Interviewer: The target is a beta-lactamase family protein from Tepidibacillus, with this sequence: MELQGIVYTPDMVLGEKRKGLKICYVTDTRPINELIEFVSDSELLIAEGMYPTDDYLQKAEQNKHMLISEAAWLARKGNVKELWLTHFSPSLANPEEYIEQASAIFINTQMGEERKTISLRFPD

The starting nanobody, numbered sequentially along its chain, is: QVQLQESGGGLVQAGGSLRLSCAASGYTFDDYENGWYRQAPGKEREFVAAIFAFGITNYADSVKGRFTISRDNAKNTVYLQMNSLKPEDTAVYYCAAREILSSPQRYWGQGTQVTVSS

In silico complex, binder last:
Amino acid sequence: MELQGIVYTPDMVLGEKRKGLKICYVTDTRPINELIEFVSDSELLIAEGMYPTDDYLQKAEQNKHMLISEAAWLARKGNVKELWLTHFSPSLANPEEYIEQASAIFINTQMGEERKTISLRFPD
Amino acid sequence: QVQLQESGGGLVQAGGSLRLSCAASGYTFDDYENGWYRQAPGKEREFVAAIFAFGITNYADSVKGRFTISRDNAKNTVYLQMNSLKPEDTAVYYCAAREILSSPQRYWGQGTQVTVSS
Repeated sequence: MELQGIVYTPDMVLGEKRKGLKICYVTDTRPINELIEFVSDSELLIAEGMYPTDDYLQKAEQNKHMLISEAAWLARKGNVKELWLTHFSPSLANPEEYIEQASAIFINTQMGEERKTISLRFPD
Repeated sequence: QVQLQESGGGLVQAGGSLRLSCAASGYTFDDYENGWYRQAPGKEREFVAAIFAFGITNYADSVKGRFTISRDNAKNTVYLQMNSLKPEDTAVYYCAAREILSSPQRYWGQGTQVTVSS
């Protein structure tokens, strides 16, 4: 299982509290309960959506990948701010067809793209 | 102790309709996917339909537009409405449940026979 996370920024010397910015990257794994805490409150979760529907669940289990719906559910349970789906199966002709379903699970779901950018700001 | 019990199967003529029911207990629907699978004689069990929280559904291509999965949270019951039935839909239909973000354990009912005569 390969997990990536970005840690909080230190507070200023004057003692004012601030939260850091958190970005998580989750690929090449089945969704497990420990991932919920790992991604918790991320500003951005980048996760794989290798397979589109539940008829691929056995293949996802065998190959240690996630369904698009499972990635969206992880984003929801982790209370992340935004989800980018990436690493779609090469055999999936039109991954855009499944983004609507993922968005119904987690509203702020987008396709991941090469060179995609996001602006993150410290919360007040 | 997840328990699933199917009912509503039977014999129906091609073009007809049936509604299957699955009484579920031992969990709440919040974190579980519910689904229907089927197995014809001599074939592997195959996916038919699944339902998540908020009424999000997925269907196998072979049943899309003819079958509708739904659930009633107050009754802890999952339904499969099967319309425009074909002889190819003849199978034992199984209700299934799995916790979405957990080990890949599926729970199965005992199955209910659906037979579609031509």

Designer: Every structure and binding effect discussed here is predicted by computation, and none is measured in a laboratory.

Interviewer: What does R98Q, in the binder's CDR3, do?

Designer: It makes a poorer predicted binder, so the starting design remains the parent. Arg98 forms a salt bridge with the target's Glu70 and rests against its Leu57, although it also lies near the target's positive Arg30. Glutamine is shorter and neutral, so losing the bridge is a plausible cause, but the mutant cannot be placed reliably on the target.

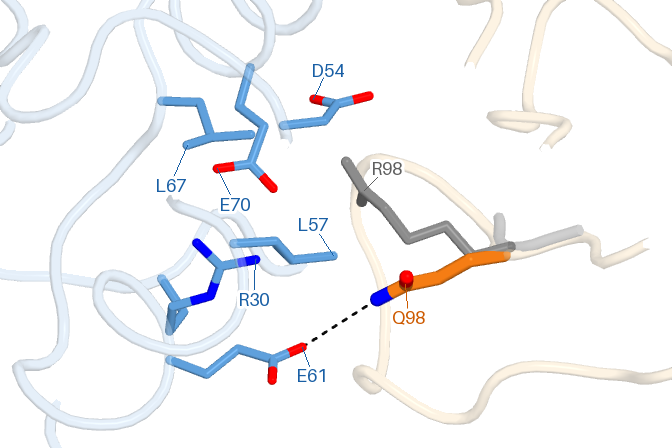
R98Q is shown with the old side chain in gray, the new one in orange, and target residues Arg30, Asp54, Leu57, Glu61, Leu67 and Glu70 in blue. In every panel, a dashed line is a polar contact in that particular model; the discussion ignores those that don't recur across predictions.

Interviewer: How about D31E/S102I, in CDR1 and CDR3?

Designer: That mutant ranks worse and is dropped. The binder's Asp31 makes a salt bridge with target Lys77, while its Ser102 only grazes target Pro31 and Asn33. One swap lengthens an acid and the other adds hydrophobic bulk. With no dependable model of the complex, neither can be singled out.

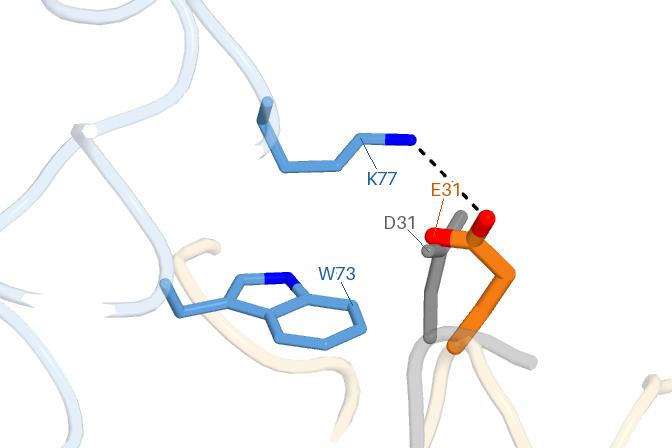
D31E is shown with target residues Trp73 and Lys77.

Interviewer: And L101Y, in CDR3?

Designer: Predicted affinity is lower, so leucine stays. Leu101 nestles among the target's Pro31, Ile36, Trp73 and Lys77, and its backbone hydrogen-bonds to that of target Asn33. The mutant's binding position is uncertain, but a large ring with a polar tip may fit this mostly hydrophobic pocket badly.

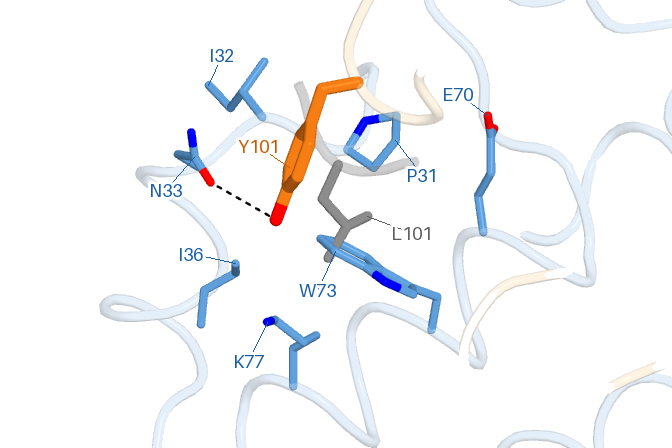
L101Y is shown among target residues Pro31, Ile32, Asn33, Ile36, Glu70, Trp73 and Lys77.

Interviewer: What happens with R98K?

Designer: The swap is predicted to be harmful and is not kept. No trustworthy pose emerges to show whether lysine reaches the target's Glu70 and Leu57. Since lysine is also positive, charge alone seems insufficient. Arginine's reach and its flat tip, which can donate several hydrogen bonds, may matter too.

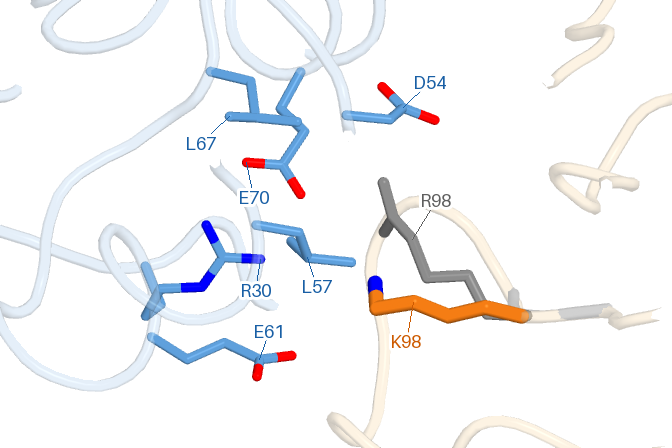
R98K is laid onto the parent's pose, with target residues Arg30, Asp54, Leu57, Glu61, Leu67 and Glu70.

Interviewer: What about P104D, further along CDR3?

Designer: This mutant is a better predicted binder and becomes the parent. Pro104 only brushes the target's Glu61, and Asp104 makes no consistent target contact in this model, so the contacts don't explain the gain. Removing proline's backbone constraint might let the loop settle differently, but that is conjecture.

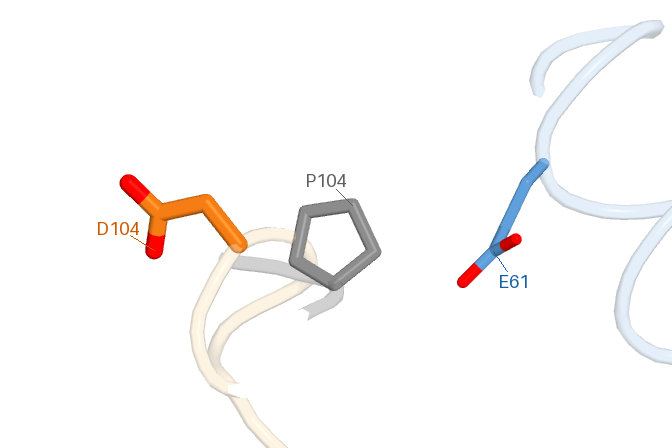
P104D is shown with target residue Glu61.

Interviewer: How does E33S, in CDR1, fare?

Designer: It ranks far better and is carried forward. The binder's Glu33 sits close to the target's Asp54, putting two negative charges together, whereas Ser33 hydrogen-bonds to that aspartate. Trading repulsion for attraction probably drives the gain.

The surroundings shift too. The binder's Asp31 gains a hydrogen bond to target Trp73, and its Phe52 moves from target Ser69 onto that tryptophan. Binder Asn58 switches a hydrogen bond from target Asp54 to Thr53, and binder Ile56 loses touch with target Ala104.

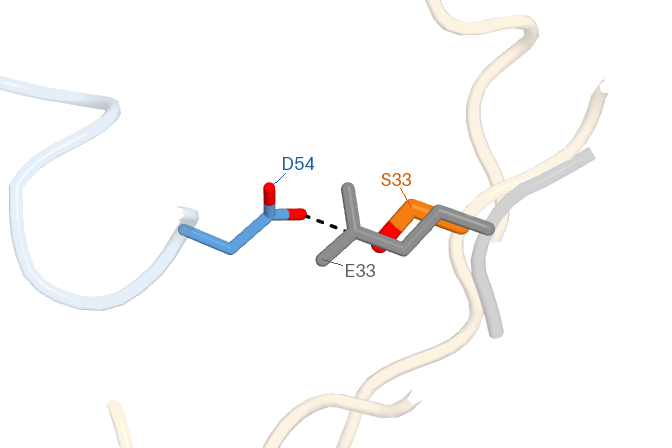
E33S is shown with target residue Asp54.

Interviewer: And D30N, in the same loop?

Designer: It is predicted to be harmless, ranking about the same, and the parent stays. Aspartate and asparagine both just skim the target's Trp73, so the charge at this peripheral position seems to matter little.

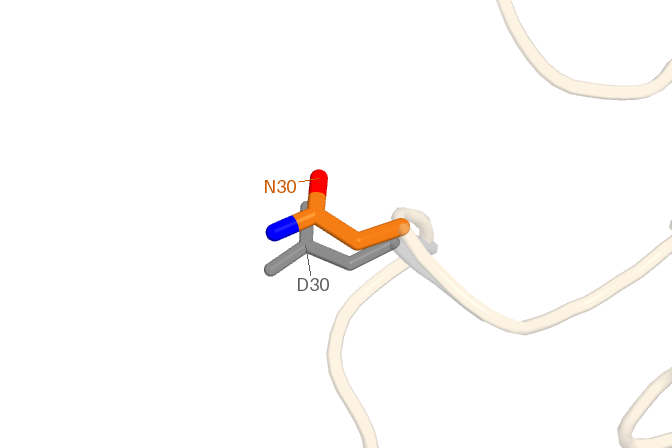
D30N is shown with no target residue near enough to be drawn.

Interviewer: What comes of R98V/E99H, in CDR3?

Designer: Predicted affinity is far lower, and both swaps are discarded. In the current parent, Arg98 bridges to both Asp54 and Glu70 of the target, while binder Glu99 has only a glancing contact with target Asn33. Valine can form neither bridge, making it the likelier culprit, but the swaps come together and the mutant's placement is unresolved.

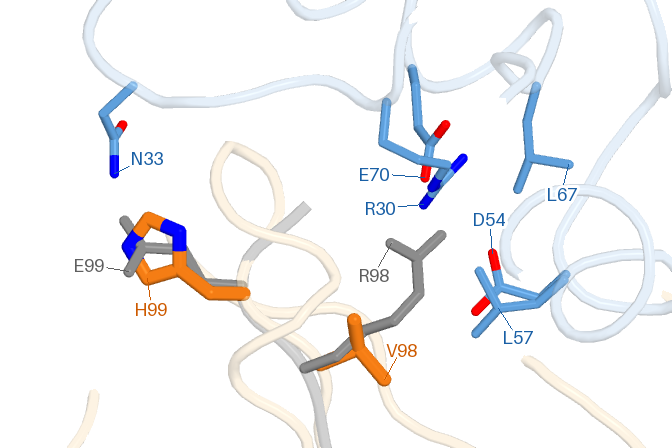
R98V/E99H is laid onto the parent's pose, with target residues Arg30, Asn33, Asp54, Leu57, Leu67 and Glu70.

Interviewer: What does R98Y do?

Designer: It gives a far poorer predicted binder, so arginine stays. Tyr98 still leans on the target's Leu57 and hydrogen-bonds to its Glu70, but both salt bridges are gone. So are the hydrogen bonds from binder Asp31 to target Trp73 and from binder Asn58 to target Thr53. Pairing with the two acids appears to be worth much more than escaping the repulsion from target Arg30.

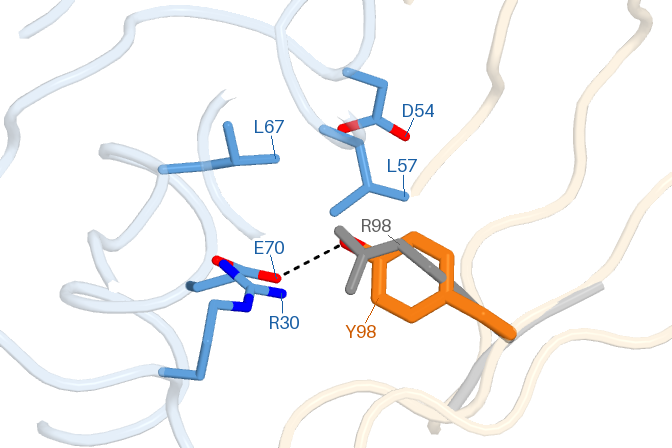
R98Y is shown with target residues Arg30, Asp54, Leu57, Leu67 and Glu70.

Interviewer: How about D31E/E99Y/I100G, across CDR1 and CDR3?

Designer: The mutant ranks far worse and is set aside. Glu31 loses the aspartate's salt bridge to target Lys77 and its hydrogen bond to target Trp73. Tyr99 finds no lasting partner. Gly100 gives up isoleucine's packing against the target's Glu70 and Trp73, and scarcely reaches its Asn33.

The binder's Tyr32 gains hydrogen bonds to target Ser69 and the Glu70 backbone, but its Ala50 leaves target Asp54 and its Phe52 leaves target Trp73 and Ile105. A looser hold around that tryptophan may explain the drop, though no single swap can be blamed.

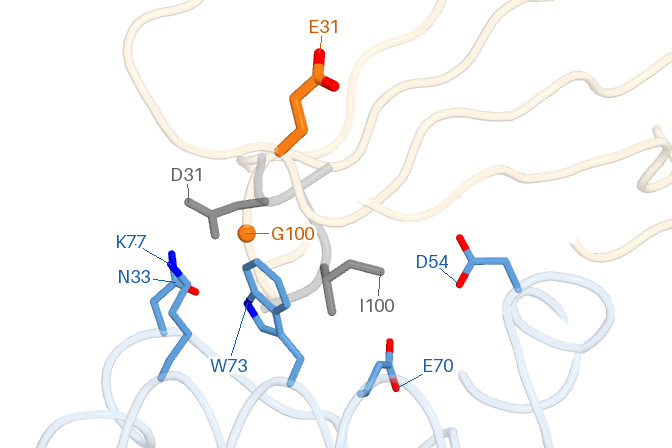
I100G and D31E are shown with target residues Asn33, Asp54, Glu70, Trp73 and Lys77.

Interviewer: And N58H/R98Y/S103F, across CDR2 and CDR3?

Designer: Together they are predicted to be very harmful, so the parent is unchanged. In the parent, Asn58 hydrogen-bonds to target Thr53, Arg98 makes its salt bridges, and Ser103 shares a backbone hydrogen bond with target Pro31. The mutant's complex is too uncertain to read. R98Y already ranks far worse alone, so this says little about the other two swaps.

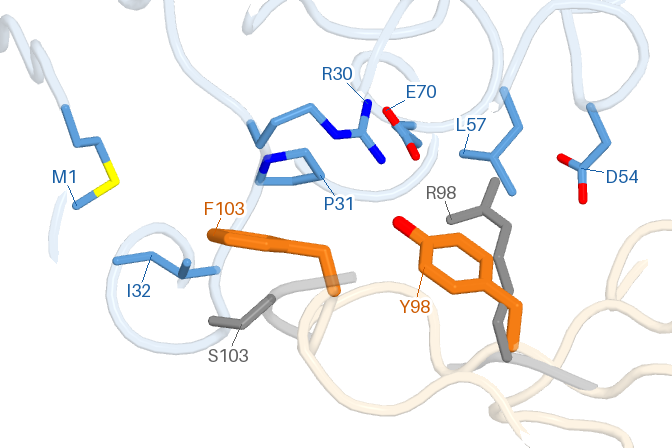
R98Y and S103F are laid onto the parent's pose, with target residues Met1, Arg30, Pro31, Ile32, Asp54, Leu57 and Glu70.

Interviewer: What about F54V/I56L/L101I, in those same loops?

Designer: Predicted affinity is higher, and all three swaps join the parent. In CDR2, Phe54 lies against the target's Arg76 and Ile105, whereas the smaller Val54 meets its Trp73. Leu56 keeps isoleucine's contacts with target Gln101 and Ile105. In CDR3, Ile101 retains the target's Pro31, Ile36, Trp73 and Leu74 and adds packing against Ile32 and Asn33, while giving up the Lys77 contact and the backbone bond to Asn33.

Elsewhere, binder Phe52 regains target Ser69, binder Ser102 forms a backbone hydrogen bond with target Pro31, and binder Asp31 loses its bond to target Trp73. A closer hydrophobic fit is a reasonable reading, but the credit belongs to the set.

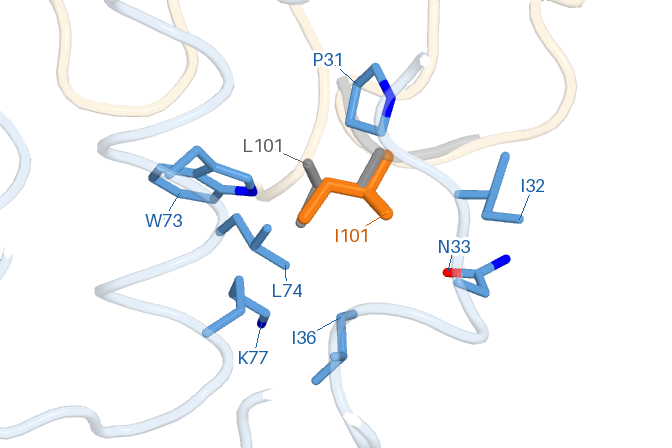
L101I is shown among target residues Pro31, Ile32, Asn33, Ile36, Trp73, Leu74 and Lys77.

Interviewer: How does S102G/S103D, in CDR3, turn out?

Designer: The pair is predicted to be helpful and is carried forward. Gly102 preserves the backbone hydrogen bond to target Pro31, which needs no side chain. At binder position 103, neither serine nor aspartate holds a regular target contact. The new contact is next door, where binder Asp104 settles against target Arg30. The benefit may therefore be indirect, through loop shape or added negative charge near that arginine, and the two swaps cannot be separated.

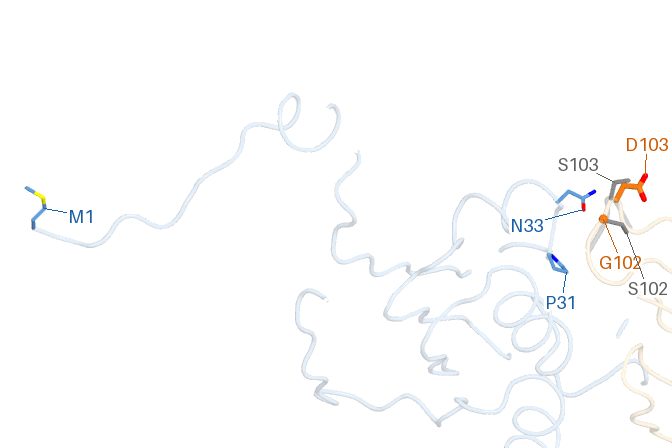
S102G/S103D is shown with target residues Met1, Pro31 and Asn33.

Interviewer: What happens with N58Q, in CDR2?

Designer: Predicted affinity is about the same, so asparagine stays. Gln58 still touches the target's Thr53 but trades the hydrogen bond there for bonds to the target's Gln101 and Asp54 backbone. Binder Asp31 gains contacts with target Trp73 and Lys77. Meanwhile the binder's Phe52, Ala53 and Ile101 lose packing against target Ile105, Trp73 and Asn33, respectively. The gains and losses seem to cancel.

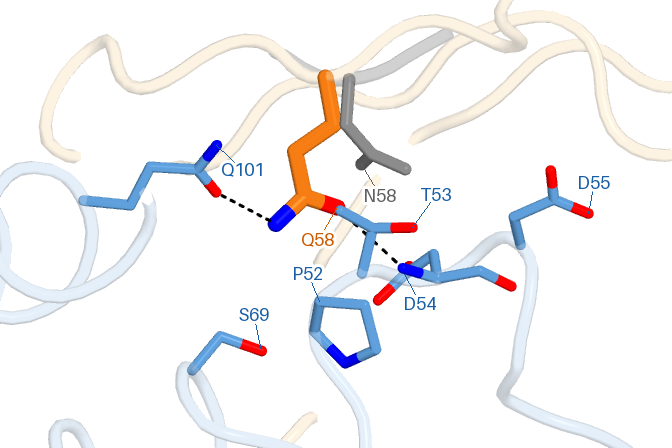
N58Q is shown with target residues Pro52, Thr53, Asp54, Asp55, Ser69 and Gln101.

Interviewer: And S33W, in CDR1?

Designer: That mutant ranks worse, and serine is retained. Trp33 also hydrogen-bonds to the target's Asp54, and it adds packing against that residue and target Leu57. Binder Asn58 gains contact with Asp54 as well. However, the binder's Arg98 loses its salt bridge to that aspartate, and its Arg106 comes off Leu57. The bulky ring probably displaces interactions worth more than those it adds.

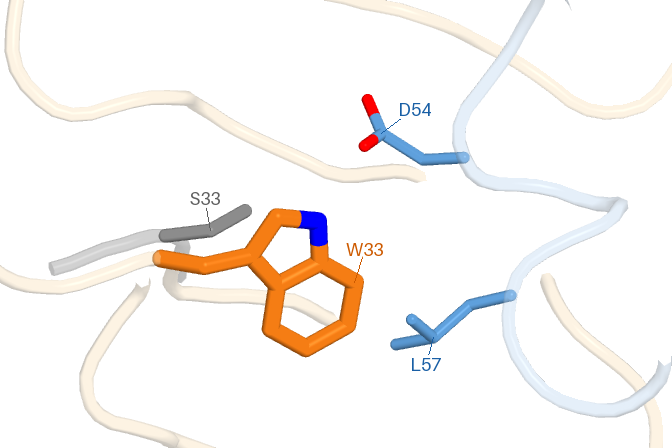
S33W is shown with target residues Asp54 and Leu57.

Interviewer: Which design ranks best overall?

Designer: The one carrying E33S/F54V/I56L/L101I/S102G/S103D/P104D. It is a far better predicted binder than the start, and its interface is modelled with confidence. Its sequence is: QVQLQESGGGLVQAGGSLRLSCAASGYTFDDYSNGWYRQAPGKEREFVAAIFAVGLTNYADSVKGRFTISRDNAKNTVYLQMNSLKPEDTAVYYCAAREIIGDDQRYWGQGTQVTVSS

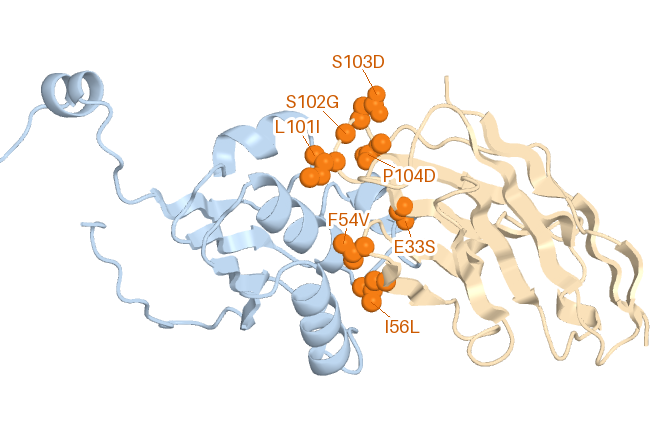
The whole final complex is shown with the target in pale blue, the binder in pale orange, and side chains that differ from the start as orange spheres.

Interviewer: What does this target want from a binder?

Designer: At the target's acidic patch, the predictions favor arginine at binder position 98, bridging Asp54 and Glu70, and a small, neutral hydrogen-bond donor such as serine at binder position 33.

They also favor hydrophobic cover around target Trp73, supplied by the binder's Phe52, Ala53, Val54, Ile100 and Ile101. The aliphatic side chain at 101 extends into the pocket lined by target Pro31, Ile32, Ile36 and Leu74, while binder Leu56 covers target Gln101 and Ile105.

Around that core, the best model pairs the binder's Asp31, Asp104 and Arg106 with the target's Lys77, Arg30 and Glu61, respectively, although Asp104 also lies near the like-charged Glu61. Binder Gly102 makes a backbone bond to target Pro31, and either asparagine or glutamine serves at binder position 58.

The predictions argue against replacing the binder's Arg98, even with lysine, against glutamate or tryptophan at its position 33, and against tyrosine at 101. D31E and I100G also warrant caution, though they appear only alongside other swaps.